# A nanobody against a LIM domain protein

The surface covered by this nanobody had two main parts: a loop carrying a tryptophan, and a short strand of aromatic residues with helices nearby. Both belonged to a LIM zinc-binding domain-containing protein from Nitrososphaerota.

The target sequence: MHIFGKKEIVNCAVCGKELGRYKYKPGEEWGIEGLLCSDCHIEKTKEFMLKKVEAPDICAICGKEITGDSNKPRWQWEMEQGDLLCKSCFEKKDTDYNKKTNFCAVCNGKLSMFYYHPKPAWHIEGNLCRNCWDSKNNNR

The starting nanobody: EVKLVESGGGLVQPGGSLRLSCAASGFTFEYQDLAWYRQTPGKQRDLVADGNTRGTTDYGDSVKGRFTISRDNTKNTVYLQMNSLKPEDTAVYYCTANIEFRDGPSYTMKSWGQGTQVTVSS

A model of the two together, with the target as the first chain:
Amino acid sequence: MHIFGKKEIVNCAVCGKELGRYKYKPGEEWGIEGLLCSDCHIEKTKEFMLKKVEAPDICAICGKEITGDSNKPRWQWEMEQGDLLCKSCFEKKDTDYNKKTNFCAVCNGKLSMFYYHPKPAWHIEGNLCRNCWDSKNNNR
Amino acid sequence: EVKLVESGGGLVQPGGSLRLSCAASGFTFEYQDLAWYRQTPGKQRDLVADGNTRGTTDYGDSVKGRFTISRDNTKNTVYLQMNSLKPEDTAVYYCTANIEFRDGPSYTMKSWGQGTQVTVSS
């Protein structure tokens, strides 16, 4: 039986083996043109996974290479999605955040269930208890 | 009135799974971030999972890879899927939210639910 117009033979872009029924696309970041056999696709998947693991993470605050475990910023810090921090920068951010959400910036009293946001015109970093907020607001 | 109600706790064998739910009302749920904490007797509350409305998540070190936080804005509910449970996961689990208000002064309210007990025991 003659199959008209079917002359294309596709070979694995890595090993050159003629591809049969199952053809696999390379990963987007592999830089490989064409299609792969199953064995080469698996091998290249492992190879590129190892390369990603070996690439160093960079701290989004200090710019240094992170040599230990990378730390994800807390969402309350409003950093970019995907940012990673070294331990030192994470701990500093966390300490600063905890101070701002647990202690009044004026009286240093402990904040409970409620804390109040200073008006921009007051140029106060952090948060206030109700009494200190009211005092600032009443001081015309 | 702000309300956070946890459910789904119970007794489970080690290696088992549970899904906790936190039903929220009294605030605009889809714009507020919620978190899960847990507390064992005699200890402080520990962060379990924290998630913002943009899909960023953070997990306590002891639960990474085993627990997943998620949300359903149509049901005003946050979930905690707990897999591969261990005896050390035994605790009361709390749902919490930091809710911002702008009625007069701008302020934040720290709100907590009553908790749901999870017990992992053979």

At the start, the binder's CDR1 and CDR2 loops met target Trp75, while CDR3 ran alongside target residues Met113 to His117. Numbering is sequential along each chain and follows no antibody scheme. All structures and binding outcomes here were predictions, with no experimental affinity data behind them. Each design was built on, and compared with, the best one so far, called the template.

## The strand and the tryptophan loop

The first design combined S106G and T108S in CDR3. Binder Ser106 and Thr108 had paired their backbones with target His117 and Tyr115, respectively, and packed against those residues. Predicted affinity decreased sharply, and no reliable pose emerged. Glycine adds flexibility and serine favors strands less than threonine does, so together they may have loosened the pairing.

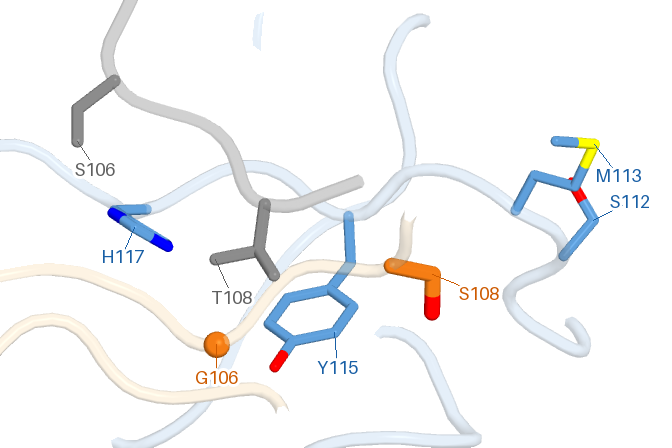
S106G and T108S are overlaid on the template's pose near target Tyr115 and His117, with old side chains gray, new ones orange and target residues blue. Each close-up shows one of several predicted models, with close polar atoms joined by dashes; the text goes by what most predictions agree on, which may be fewer bonds.

Next came D50G in CDR2, where the aspartate had lain against target Trp75 and hydrogen-bonded to it. The mutation was predicted to strengthen binding, and this design became the template. Glycine itself hardly reached Trp75, but binder Ala35 and Asp58 now packed against that residue, and binder Asn52 bonded to its backbone. Removing a charged side chain probably let the large ring settle in.

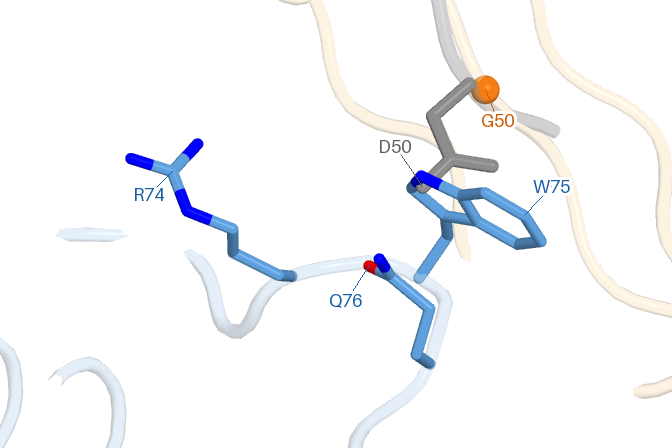
D50G is shown with target Arg74, Trp75 and Gln76.

G55D and Y107V changed a CDR2 glycine that grazed target Gln81 and a CDR3 tyrosine that rested on target Phe114 and Tyr116. Predicted affinity decreased. Asp55 found no lasting partner, and although Val107 still met both rings, target His117 lost its packing with binder Glu100 and a hydrogen bond from binder Ser106. The smaller valine may have supported CDR3 less well, though neither mutation was tested alone.

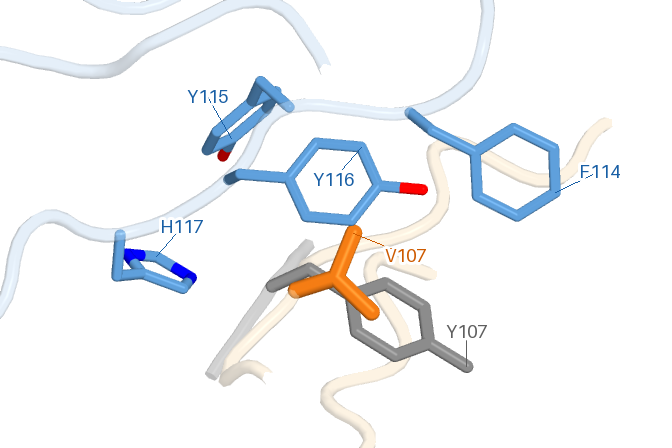
Y107V appears beside the target stretch from Phe114 to His117.

The same two positions, facing target Gln81 and the aromatic pair, then received G55H and Y107N. This combination was predicted to weaken binding greatly, and the nanobody could not be placed with confidence. A small, polar asparagine was plausibly a poor partner for two rings, but the histidine may also have contributed.

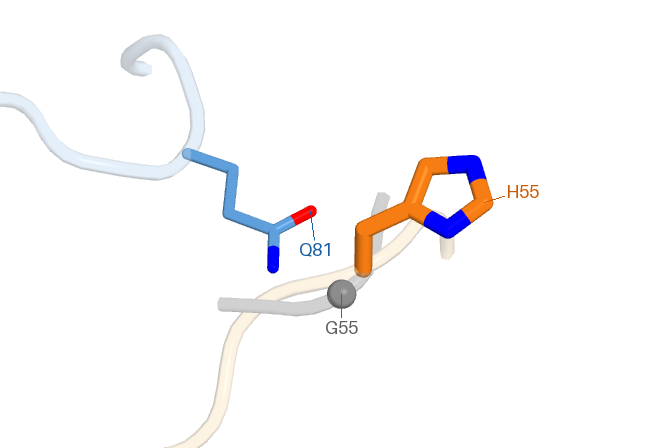
G55H is superimposed on the template's pose next to target Gln81.

K110N stood alone in the following design. This CDR3 lysine had hydrogen-bonded to target Asn102 and the Thr101 backbone, paired its own backbone with target Met113, and lain against Met113 and Tyr115. A large decrease in predicted affinity followed, with no dependable pose. Asparagine probably lacked the reach to pack along the strand while bonding to the neighboring helix, and it is also a poor strand former.

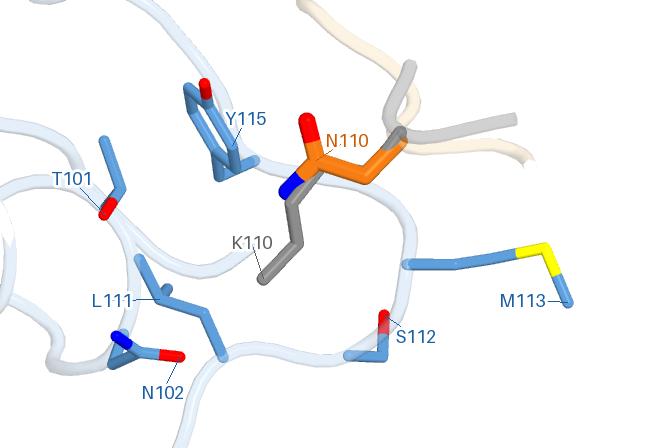
K110N is drawn among target Thr101, Asn102, Met113 and Tyr115.

## Around the target's Trp75 and Trp133

D33P and G104E altered separate patches. In CDR1, Asp33 had packed against target Trp75, whereas Gly104 in CDR3 had no consistent contact. Predicted affinity increased, and both mutations entered the template.

Pro33 touched target Trp75 and Glu78, while Glu104 formed a salt bridge with target Lys119 and leaned on Trp133. Binder Tyr37, in the framework, also engaged Trp75, and binder Asn52 moved its hydrogen bond to the backbone of target Met79, although binder Asp58 lost a salt bridge to target Arg74. The new charge pair, a less polar setting for Trp75, or both could explain the gain.

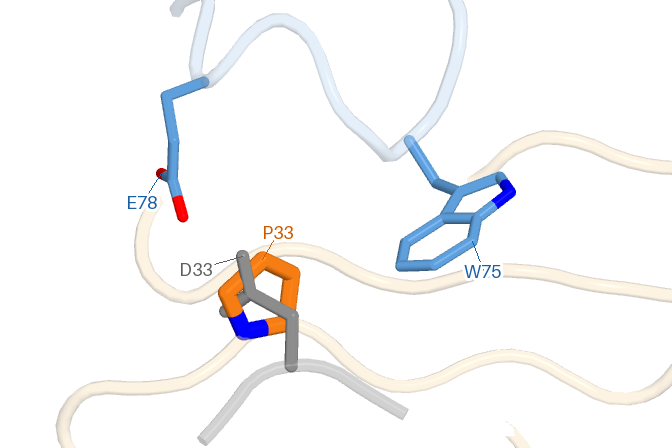
D33P is shown beside target Trp75 and Glu78.

G50N and E104L then replaced the binder glycine at the edge of target Trp75 and the glutamate that met target Lys119 and Trp133. The pair was predicted to weaken binding severely, and it yielded no trustworthy pose. Leucine could not form the salt bridge, and asparagine may have crowded Trp75, but their effects could not be separated.

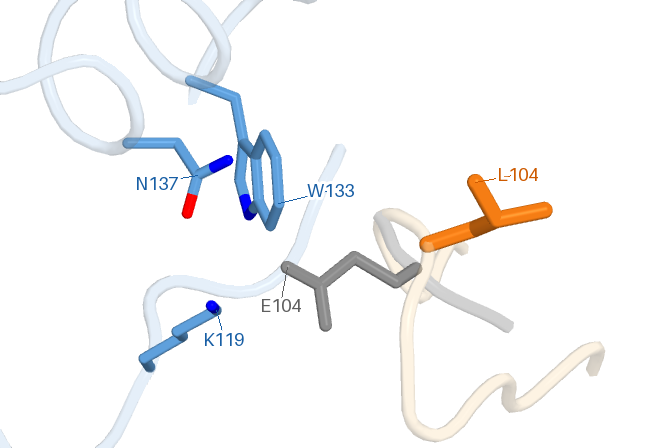
E104L appears with target Lys119, Trp133 and Asn137.

With G50W, only the glycine that skimmed target Trp75 changed. Predicted affinity decreased steeply. The new tryptophan did pack against Trp75, but the nanobody shifted: its Asn52 lost the bond to target Met79, and its Arg54 lost both packing and a salt bridge with target Glu80. Taken with D50G, this suggested that position 50 served best by leaving room.

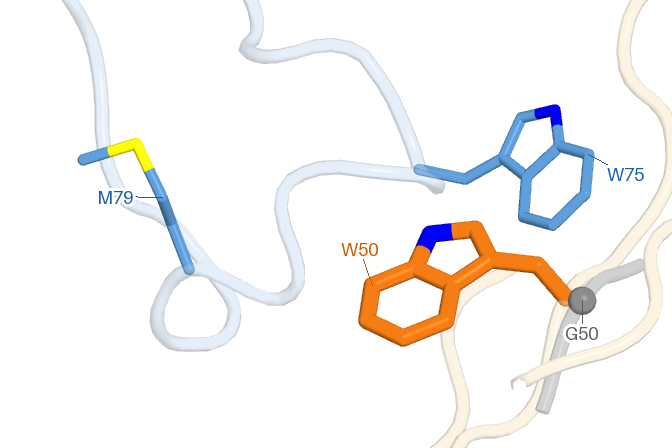
G50W is shown near target Trp75 and Met79, with the template laid onto the new pose.

## The target's Phe114 and Tyr116

Y107L exchanged the binder tyrosine lying on target Phe114 and Tyr116 for leucine. On its own, this mutation was predicted to weaken binding. Leucine kept both partners, yet contacts rearranged across the interface: binder Tyr37 let go of target Trp75 and binder Thr56 of target Glu80, while binder Asn52 and Thr53 gained bonds to that loop. Hydrophobic character alone seemed insufficient, perhaps because a flat ring seated the nanobody better.

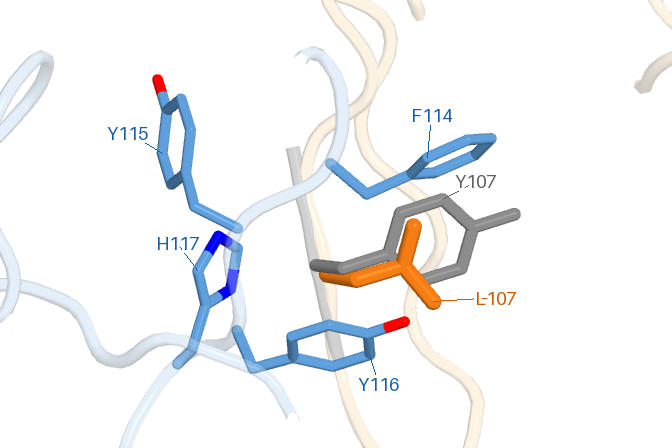
Y107L is drawn against target Phe114, Tyr115, Tyr116 and His117.

Another design joined D58Y to Y107R. Asp58 in CDR2 had touched target Arg74 and Trp75 and bonded to the latter's backbone, while binder Tyr107 had covered the aromatic pair. Here the decrease in predicted affinity was large. The pose moved, Tyr58 kept only packing with Trp75, and Arg107 made no stable contact. CDR2 also lost hydrogen bonds to target Lys72 and Glu80. Losing the ring at 107 probably mattered, possibly compounded by bulk at 58.

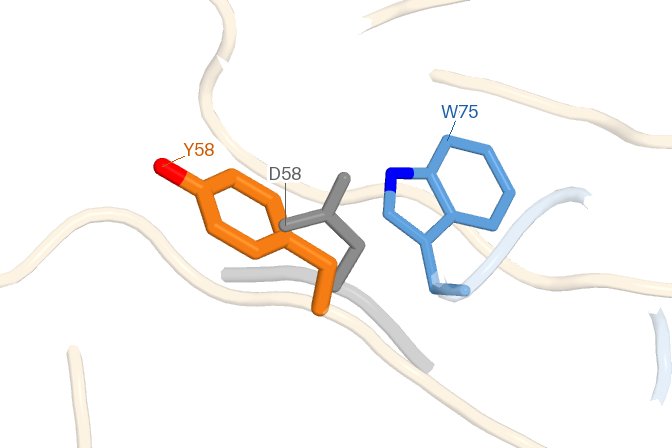
D58Y appears by target Trp75, with the template superimposed on the new pose.

Y107P and T108S changed neighbors in CDR3, the tyrosine on target Phe114 and Tyr116 and the threonine bonded to target Tyr115 and His117. Binding was predicted to weaken drastically, and no convincing pose was found. Proline restricts the backbone and lacks an amide hydrogen, so it likely distorted the paired strand. The share owed to T108S, never tried alone, remained unknown.

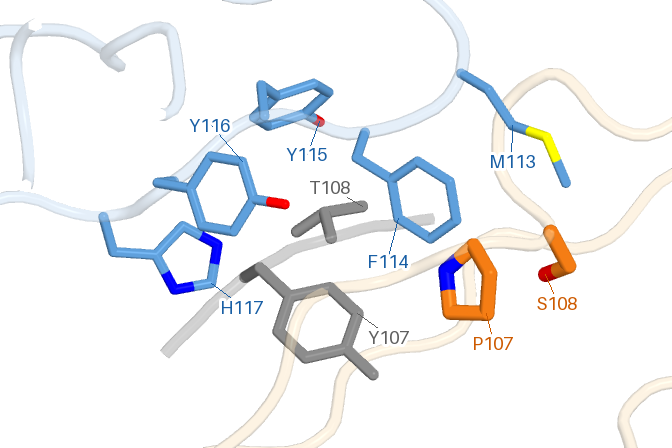
Y107P and T108S are overlaid on the template's pose along target Met113 to His117.

## CDR1 and the other binding loops

P33L came with K110T. Binder Pro33 had rested on target Trp75 and Glu78, and binder Lys110 had linked the target strand to Thr101 and Asn102. Predicted affinity decreased. Leu33 added a contact with target Gln76, but binder Tyr37 lost its hold on Trp75, and Thr110 retained only the backbone pairing with target Met113. Threonine may have preserved the strand better than asparagine had, while still lacking lysine's reach, though the accompanying leucine blurred that comparison.

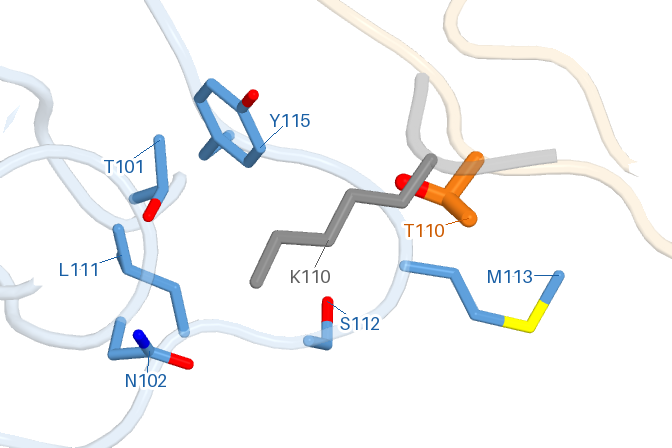
K110T is shown with target Thr101, Asn102, Met113 and Tyr115.

P33M and N52K replaced that same proline and the CDR2 asparagine that touched target Glu78 and bonded to the Met79 backbone. Together they were predicted to weaken binding substantially. Met33 kept the proline's partners, and Lys52 even formed a salt bridge with Glu78. However, binder Arg54 parted from target Glu80, and binder Thr56 lost its bond to Met79. Target Lys72 gained a salt bridge with binder Asp58 but also came close to the like charge of binder Lys64. The new salt bridges apparently could not offset the disturbed fit of CDR2.

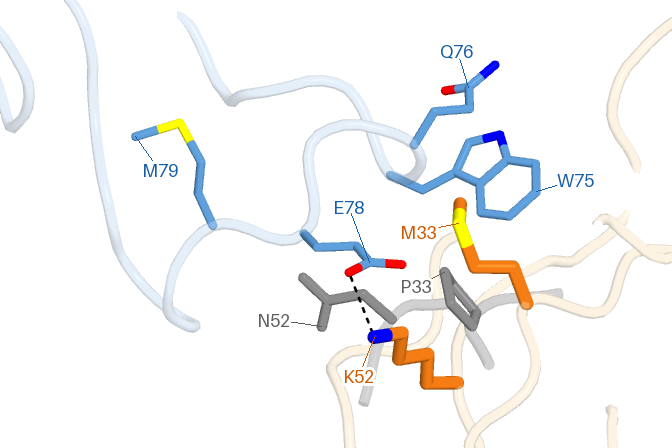
P33M and N52K appear beside target Trp75, Gln76, Glu78 and Met79.

Q32N and L34S both lay in CDR1, where Gln32 had no regular target partner and Leu34 only brushed target Trp75. These mutations were predicted to strengthen binding and were carried into the template. Neither new residue made more contact than its predecessor, but binder Thr53 and Arg54 gained hydrogen bonds to target Glu78, while binder Lys110 lost its packing against target Met113. Direct contacts did not explain the gain, which may have come from an adjustment of neighboring CDR2.

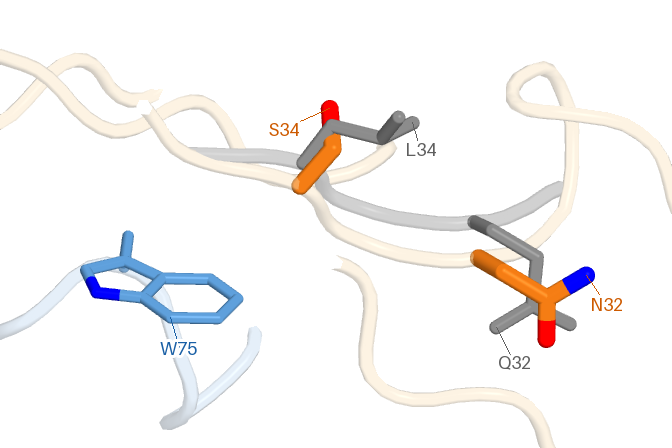
Q32N and L34S are drawn with target Trp75.

S34I and P105K changed the binder serine on the fringe of target Trp75 and a CDR3 proline nestled against target Tyr116, Arg130 and Trp133. Predicted affinity decreased. Ile34 remained peripheral. Lys105 gained a salt bridge to target Asp134 but sat near the positive Arg130, and binder Glu104 lost its contacts with target Lys119 and Trp133. Charge repulsion and a less rigid loop were plausible causes, although an effect of isoleucine could not be excluded.

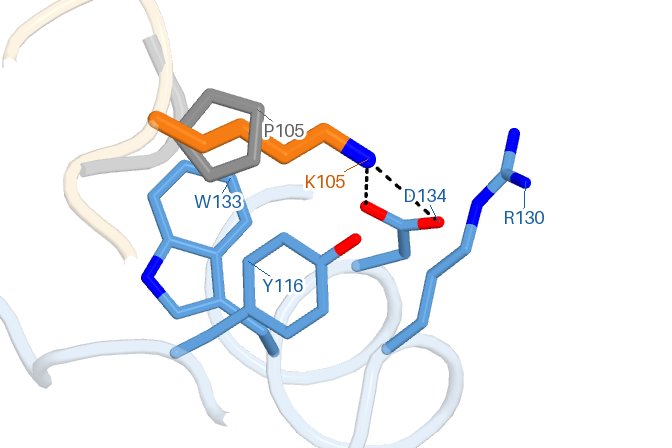
P105K is shown among target Tyr116, Arg130, Trp133 and Asp134.

## The whole interface

The best design overall carried Q32N, D33P, L34S, D50G and G104E. Its predicted affinity was far higher than that of the starting nanobody, and its interface was modelled with confidence.

Its sequence: EVKLVESGGGLVQPGGSLRLSCAASGFTFEYNPSAWYRQTPGKQRDLVAGGNTRGTTDYGDSVKGRFTISRDNTKNTVYLQMNSLKPEDTAVYYCTANIEFRDEPSYTMKSWGQGTQVTVSS

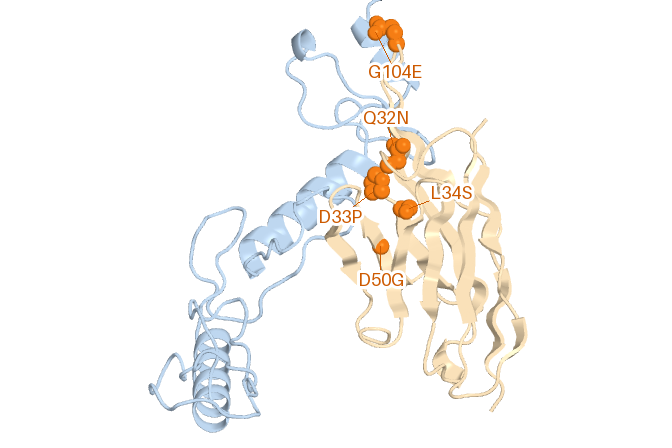
The final complex has the target in pale blue and the binder in pale orange, with side chains that differ from the start as orange spheres.

Around target Trp75, the predictions favored room at binder position 50, where glycine did best, and a lining that included Pro33, Ala35, Tyr37 and Asp58. Binder Asn52, Thr53, Arg54 and Thr56 supplied polar contacts to the target loop from Glu78 to Gln81. The smaller Asn32 and Ser34 were favored as a pair, as were Pro33 and the acidic Glu104, which faced target Lys119.

Along the target strand, the predictions favored an extended CDR3, with proline at 105, Ser106 and Thr108 pairing their backbones with the target, an aromatic tyrosine at 107 and a long lysine at 110. They argued against filling position 50, removing the ring at 107 or shortening residue 110. On the less certain evidence of paired mutations, they also disfavored glycine or proline within the paired strand, and lysine at 52 or 105, even where it offered a new salt bridge.